The target is the HIN-200 domain of gamma-interferon-inducible protein 16 from Pongo abelii.

Target sequence: EVSIEDSAQSDLKEVMVLNATESFVYEPKEQKKMFHATVATEKEVFRVKVFNIDLKEKFTPKKIIAISNYVCRNGFLEVYPFTLVADVNADPKMEIPKGLIRSANITPKINQLCSQTKGSFVNGVFEVHKKNVRGEFTYYEIQDNTGKMEVVVHGRLTTINCEEGDKLKLTCFELAPKSGNTGELRSVIHSHIKVIKTRK

Starting binder sequence: MTEEEMEAEAREIRSQPRKNMKPRQMARLGQLFVKELEEEADDPSTSEERARRLRRWARAFKGQIAKNEVLARQEEAAQQ

Predicted structure:
């Protein structure tokens, strides 16, 4: 069981980096840091959790990198200090379909989230309609032209400076069940938020 | 350390999902992986195109391994 929980993969992937978040502390007590990235082969996009911030320069958009000894867990590729990551010079043969790149960057519509499998993880940019602080949690009501949904934030992420009218760029939020509705987005330990302030 | 000892250490490290590998351990794991790539590249059944890619990847990873070897020497010297 222990060896199955985190199965390292010896298979090599050659991928283009599409985007990456800034590095951030996800565990303040021990100051553990990470960042998220999205990478692609010519056929598939992968979401990556990178637990070695020294690699940040290698996860630069449009760079082509080789990765091996990554861990596949919960639909993510996880990169640890033991994971091999190397720049491999741009290869003119690696052409990522533009449709694949666009699909990796699309924010799902809220009504699409309602039909999405609970327990899955969501990335996207959402407009904040309401903010409500209740105890240890901050609740943001996000909205788009297809509906509204609640984003529940706790822990280290409650200190972000986001107000009504701003946008939240969410990375790695869990889609969870909610009674009487189709779900809510919940922050988890590896979640990241970038606040996009409106000009007003 | 012998090749067999390196393989045993790498197998143990892979089976324990601990994130606190020391630089020497990371270098040894990387050396094993590069050896696997080079062995496949030298296999007569491997196509010329794949062999060339395998050798390119092996060369790229050797740079990371060398960095870890430097860090390992620094760590080991500090423990005197």
């Amino acid at each position: 069981e222990v060896s199955i929980e985190d199965s390292a993969q010896s298979d090599l992937k050659e991928v283009m980096v599409l985007n990456a978040t800034e590095s951030f502390v996800y565990e303040p007590k021990e100051q553990k840091k990470m960042f998220h990235a999205t990478v692609a082969t010519e056929k598939e996009v992968f979401r990556v959790k990178v637990f070695n911030i020294d690699l940040k320069e290698k996860f630069t958009p449009k760079k082509i990198i080789a990765i091996s000894n990554y861990v596949c867990r919960n639909g993510f590729l996880e990169v640890y200090p033991f994971t091999l990551v190397a720049d491999v010079n741009a290869d003119p043969k690696m052409e990522i379909p533009k449709g694949l790149i666009r699909s990796a960057n699309i924010t799902p519509k809220i009504n699409q989230l309602c039909s999405q499998t609970k327990g899955s993880f969501v990335n996207g940019v959402f407009e904040v309609h309401k903010k409500n602080v209740r105890g240890e949690f901050t609740y943001y009501e996000i909205q788009d032209n297809t509906g509204k949904m609640e984003v529940v934030v706790h822990g280290r992420l409650t200190t972000i400076n986001c107000e009504e009218g701003d946008k939240l760029k969410l990375t790695c939020f869990e889609l969870a069940p909610k009674s009487g509705n189709t779900g809510e987005l919940r922050s988890v330990i590896h979640s990241h938020i970038k606040v996009i302030k409106t000009r007003k | 350390m012998t090749e067999e000892e390196m393989e045993a250490e790498a197998r143990e490290i892979r089976s324990q999902p601990r994130k606190n590998m020391k630089p020497r351990q990371m270098a040894r794991l990387g050396q094993l992986f590069v050896k696997e790539l080079e062995e496949e590249a030298d296999d007569p059944s491997t196509s010329e195109e794949r062999a060339r890619r395998l050798r390119r990847w092996a060369r790229a990873f050797k740079g990371q391994i060398a960095k870890n070897e430097v860090l390992a020497r620094q760590e080991e010297a500090a423990q005197q």

Every structure here comes from a model, and every effect on binding is predicted from those structures rather than measured.

## Trial 1: R14E and K19I

We begin with R14E and K19I, which together are predicted to leave stability about the same. In helix 1, position 14 gives up its hydrogen bond to target N69. In the following loop, position 19 leaves target Y80 and only grazes F82, while binder M21 loses its F82 contact. These contacts seem dispensable, and the starting design remains the parent.

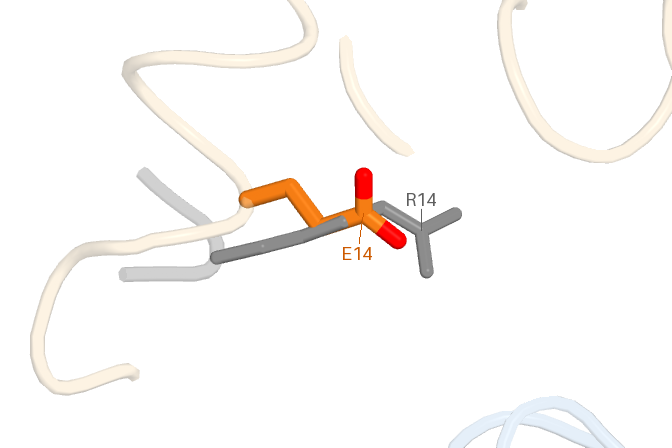
R14E, with the old binder laid onto the new pose, the old side chain gray and the new one orange; target residues, blue in close-ups, are too distant to appear here. Dashes in these pictures mark polar contacts in a single prediction; the discussion ignores those that don't recur across predictions.

## Trial 2: W57R and Q64N

Next come W57R and Q64N in helix 3, and we expect a far weaker binder. The parent's W57 lies against target L12 and E14 and hydrogen-bonds to E14. Its Q64 touches target L84 and hydrogen-bonds to the backbone of T83 and V85. The variant cannot be placed reliably, and either mutation could be responsible.

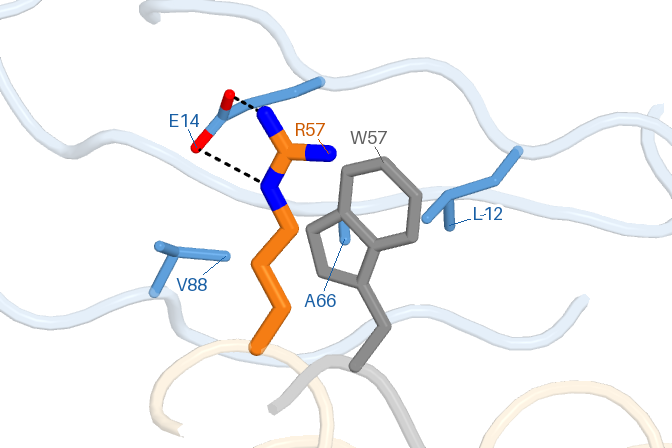
W57R with target L12, E14, A66 and V88.

## Trial 3: P17K and A60M

Combining P17K with A60M is predicted to destabilize the complex. The parent's loop residue P17 has no lasting target contact, while A60 in helix 3 brushes target A86, D87 and V88. Losing proline might loosen the loop, or methionine might crowd the interface, but the new pose is too uncertain to tell.

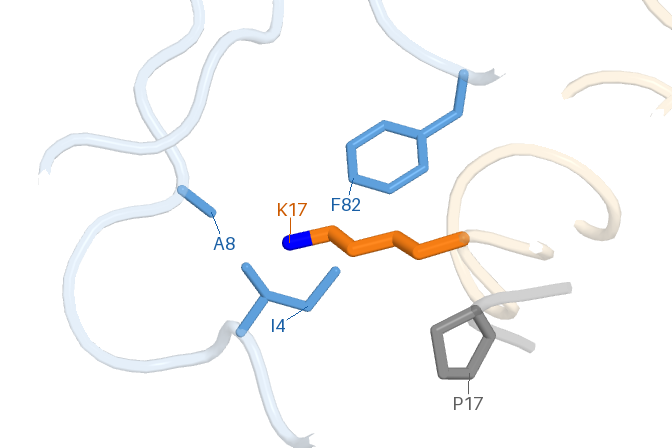
P17K with target I4, A8 and F82, the old binder overlaid on the new pose.

## Trial 4: G30M and F61L

With G30M and F61L, a weaker binder is expected. In the parent, G30 in helix 2 just reaches target L84, and F61 in helix 3 covers target L12, A66, L84, V85 and A86. Leucine may fill that nonpolar patch less well than a broad ring, though we have two mutations and no dependable pose.

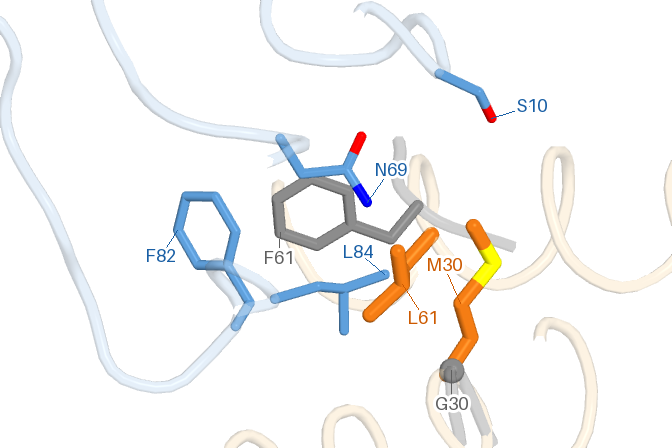
F61L and G30M with target S10, N69, F82 and L84, the old binder overlaid on the new pose.

## Trial 5: S15Q and W57M

S15Q plus W57M is predicted to destabilize the complex. The parent's S15, in helix 1, makes no persistent target contact, so suspicion falls on position 57. Methionine lacks tryptophan's flat ring and its hydrogen-bond donor for target E14. That remains an inference, because the variant's placement is uncertain.

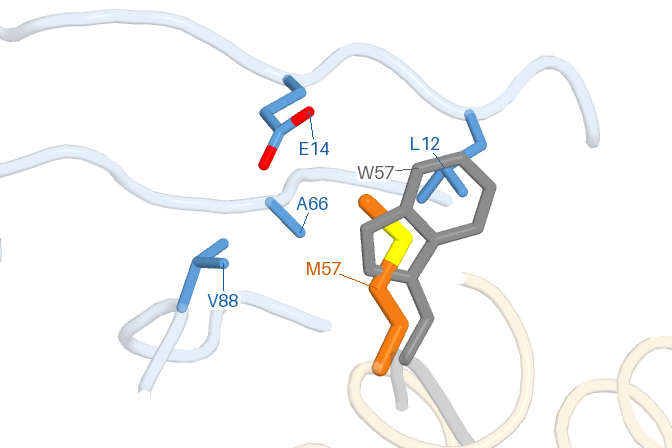
W57M with target L12, E14, A66 and V88.

## Trial 6: Q64E

Now take Q64E alone, which is predicted to stabilize the complex greatly. Glutamine's hydrogen bonds to the target backbone and its contact with L84 disappear. Glutamate forms a salt bridge with target K58 and rests on A86, although it approaches the negative D87.

The pose also shifts, and binder M21 replaces M26 against target P81. The gain could therefore reflect the new seating as much as the charge pair. This variant becomes the parent.

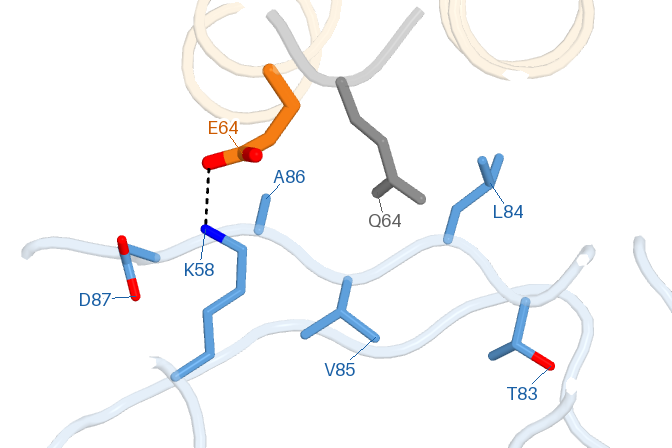
Q64E with target K58 and T83 through D87.

## Trial 7: R18G and F33L

Adding R18G and F33L is expected to give a stronger binder. Glycine removes a positive loop charge near the target's similarly charged R73. In helix 2, leucine keeps phenylalanine's contacts with target S68 and L84, while binder L37 takes over against target L12. Binder I13 and L29 also gain contacts with target F82 and L84, respectively.

Less repulsion and a better fit may both help, but we cannot separate the mutations. Both are carried forward.

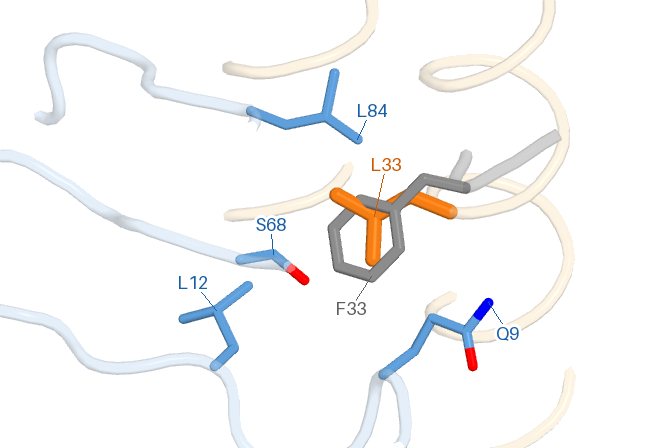
F33L with target Q9, L12, S68 and L84.

## Trial 8: M21V

The loop mutation M21V is predicted to stabilize the complex further. Both side chains sit against target P81 and F82, so the contacts alone do not explain it. Perhaps the short, branched valine covers these rings with less flexibility to lose on binding. V21 joins the parent.

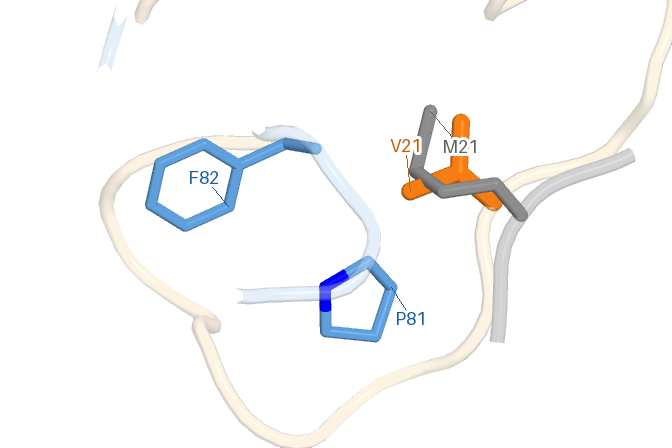
M21V with target P81 and F82.

## Trial 9: W57Y

With W57Y, we expect neither a stronger nor a weaker binder. Tyrosine preserves the packing against target L12 and E14, along with the hydrogen bond to E14. Set beside the arginine and methionine variants, this suggests that an aromatic ring bearing a donor suits the site. The parent keeps W57.

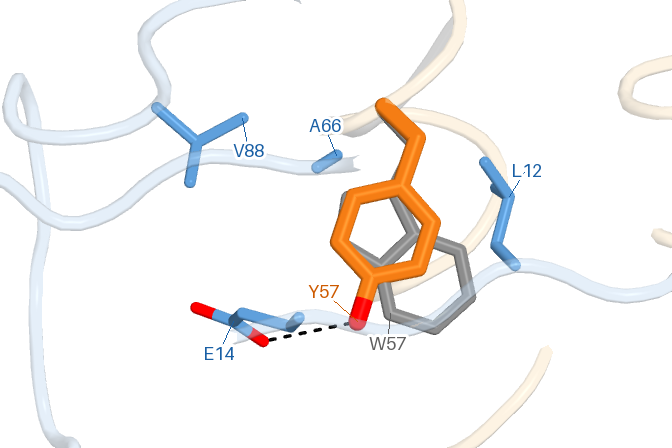
W57Y with target L12, E14, A66 and V88.

## Trial 10: G30Y

G30Y leaves predicted stability essentially unchanged. Where glycine hardly reaches target L84, tyrosine packs against it and hydrogen-bonds to the V85 backbone. Meanwhile, binder R56 trades its salt bridge with target E14 for a hydrogen bond to the N89 backbone, possibly offsetting the gain. We keep G30, but this tolerance of bulk points toward F61L as the likelier problem in trial 4.

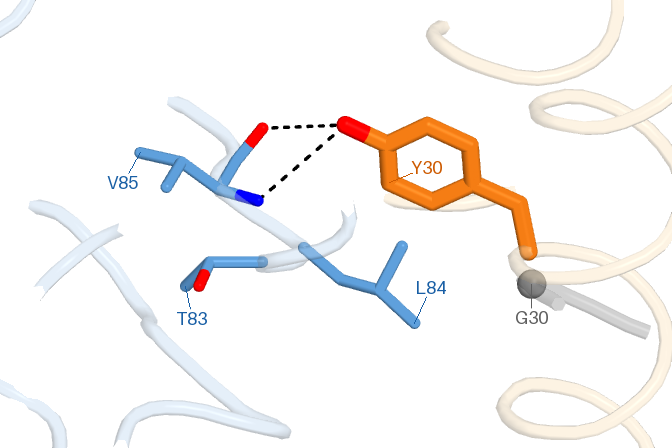
G30Y with target T83, L84 and V85.

## Trial 11: M6I and I65V

Together, M6I and I65V are predicted neither to stabilize nor to destabilize the complex. These positions, in helices 1 and 3, have no regular target partner before or after. Elsewhere, binder M26 picks up target F82 and binder F61 loses target L12. The parent stands.

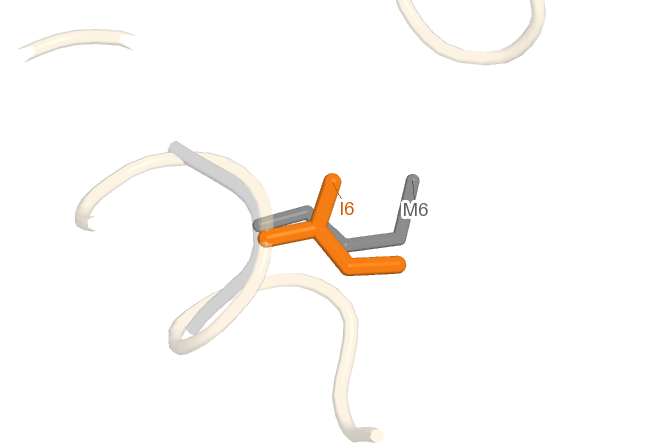
M6I, with no target residue near enough to draw.

## Trial 12: I13L

The I13L variant is expected to bind about as well as the parent. Isoleucine in helix 1 leans on target F82, whereas the differently branched leucine only skims it. New contacts may compensate, including binder M26 against that ring and a hydrogen bond from binder E36 to target S10. We retain I13.

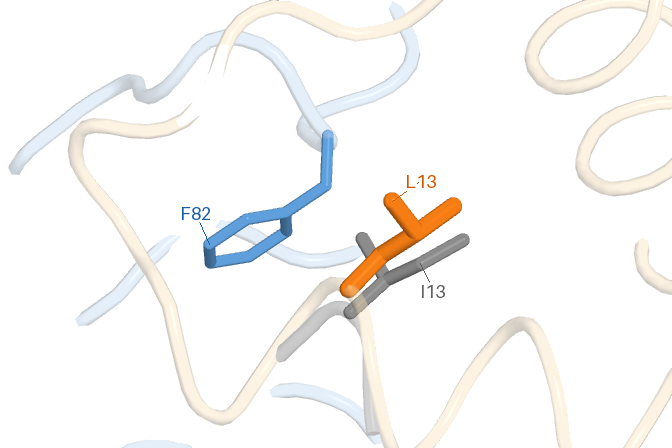
I13L with target F82.

## Trial 13: L29F and R50T

Pairing L29F with R50T makes little difference to predicted stability. In helix 2, phenylalanine keeps leucine's contacts with target F82 and L84 and extends to N69, while binder F61 loses target L12. Position 50 in helix 3 has no consistent target contact either way. Neither mutation is kept.

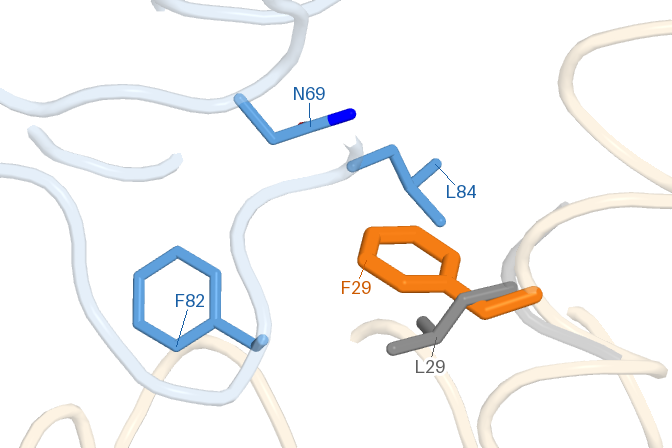
L29F with target N69, F82 and L84.

## Trial 14: E64L

E64L is expected to give a binder of similar strength. The salt bridge to target K58 and the packing on A86 are lost, and leucine only brushes L84 and V85. So this parent apparently does not need the charge pair, and trial 6 may owe more to escaping glutamine's arrangement. New contacts from binder M26 and R56 could also compensate. E64 stays.

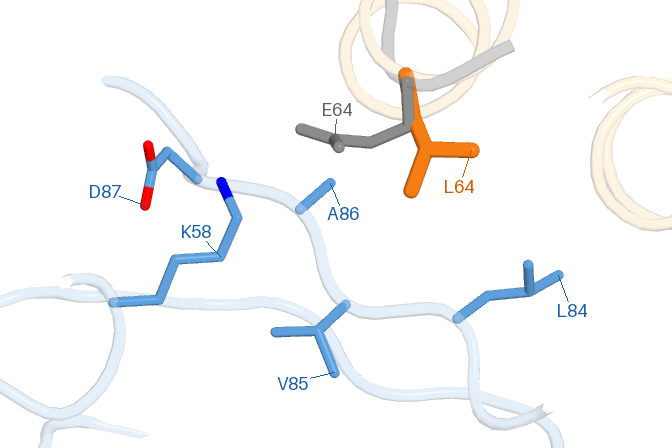
E64L with target K58 and L84 through D87.

## Trial 15: L29F

On its own, L29F is predicted to leave the complex about as stable as before. The ring again adds target N69 to F82 and L84, but binder R14 leaves target F82 and binder R56 loses its salt bridge. Leucine seems large enough for this site, and the parent keeps it.

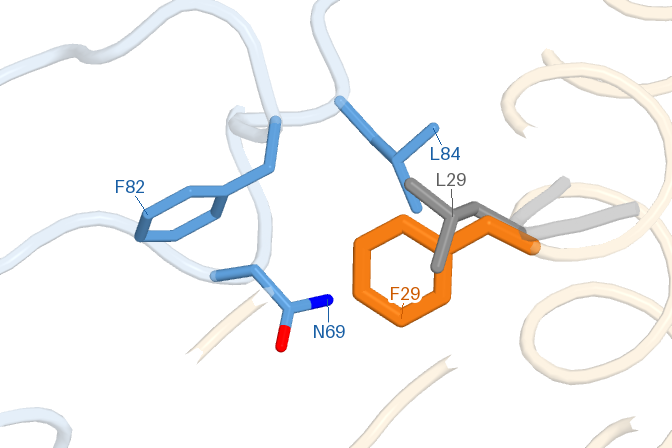
L29F alone, with target N69, F82 and L84.

## Trial 16: R50E

Reversing a charge with R50E has no clear effect on predicted binding. Neither side chain holds a target contact, which probably explains the tolerance, although binder E64 moves near the negative target D87. The parent is unchanged.

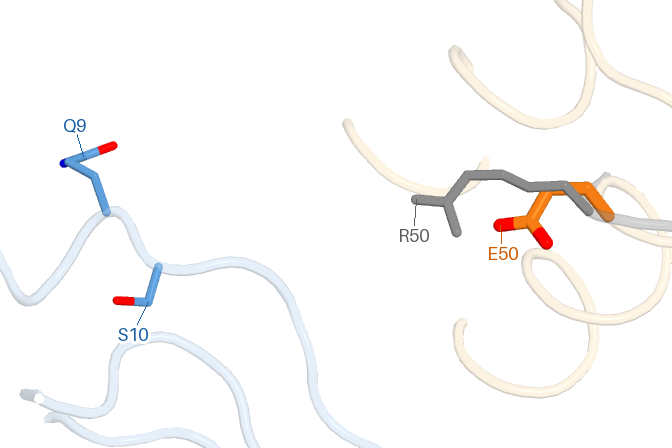
R50E with target Q9 and S10.

## Trial 17: I13Q and K19I

I13Q with K19I is predicted to destabilize the complex. The pose shifts, and position 13 leaves target F82 to hydrogen-bond with K32 and lie against K32 and I189. Position 19 goes from grazing target P81 to resting on F82, but binder R14 and L29 lose that ring, and binder R56 loses its salt bridge.

New contacts near the binder's N-terminus apparently do not make up for this. Since K19I is tolerated in trial 1, the polar Q13 is the likelier cause, though the backgrounds differ. We keep neither mutation.

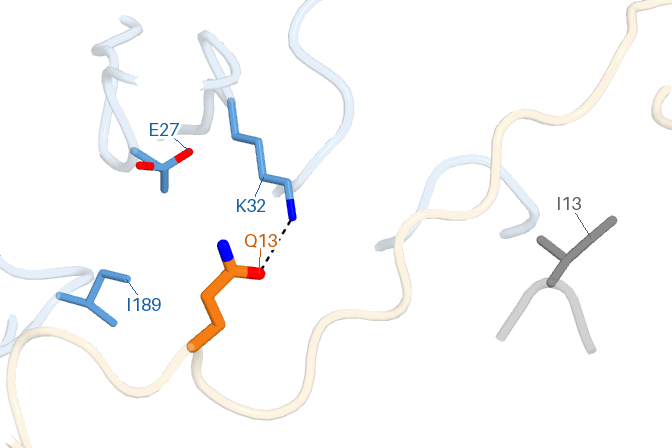
I13Q with target E27, K32 and I189, the old binder overlaid on the new pose.

## Trial 18: E64I

For E64I, expected binding strength is about level with the parent's. Isoleucine keeps the contact with target A86 but cannot pair with K58. Binder K67 no longer sits near that positive charge, and binder R53 gains a salt bridge with target D91, which may balance the loss. The parent retains E64.

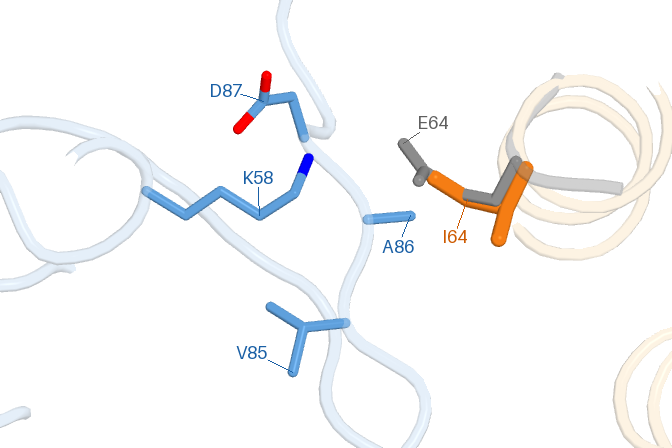
E64I with target K58, V85, A86 and D87.

## What this target wants

The best design overall comes from trial 8. It carries R18G, M21V, F33L and Q64E, and is expected to be a far stronger binder than the start.

Final binder sequence: MTEEEMEAEAREIRSQPGKNVKPRQMARLGQLLVKELEEEADDPSTSEERARRLRRWARAFKGEIAKNEVLARQEEAAQQ

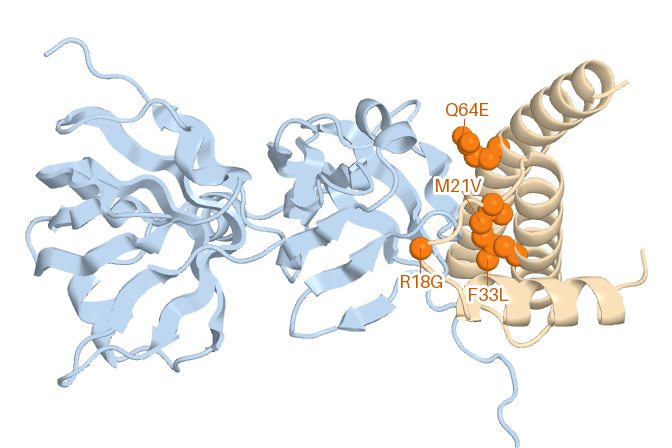
The final complex, with the target pale blue, the binder pale orange and the side chains that differ from the start as orange spheres.

The predictions favor nonpolar cover over the target's L12, P81, F82 and L84. Binder I13, P17, V21 and L29 gather around target F82, with valine preferred to methionine at 21. Binder L33 meets target L84, binder L37 meets target L12, and the binder's F61 ring spans both.

At binder position 57, they favor an aromatic residue that can hydrogen-bond to target E14, beside the salt bridge from binder R56. At 64, glutamate is much preferred to glutamine, yet leucine and isoleucine do about as well in the final background. Extra bulk at 29 or 30 brings no predicted gain.

The changes to avoid appear to be losing the rings at binder positions 57 and 61, making 13 polar, and combining P17K with A60M. Each of those cautions rests on paired mutations.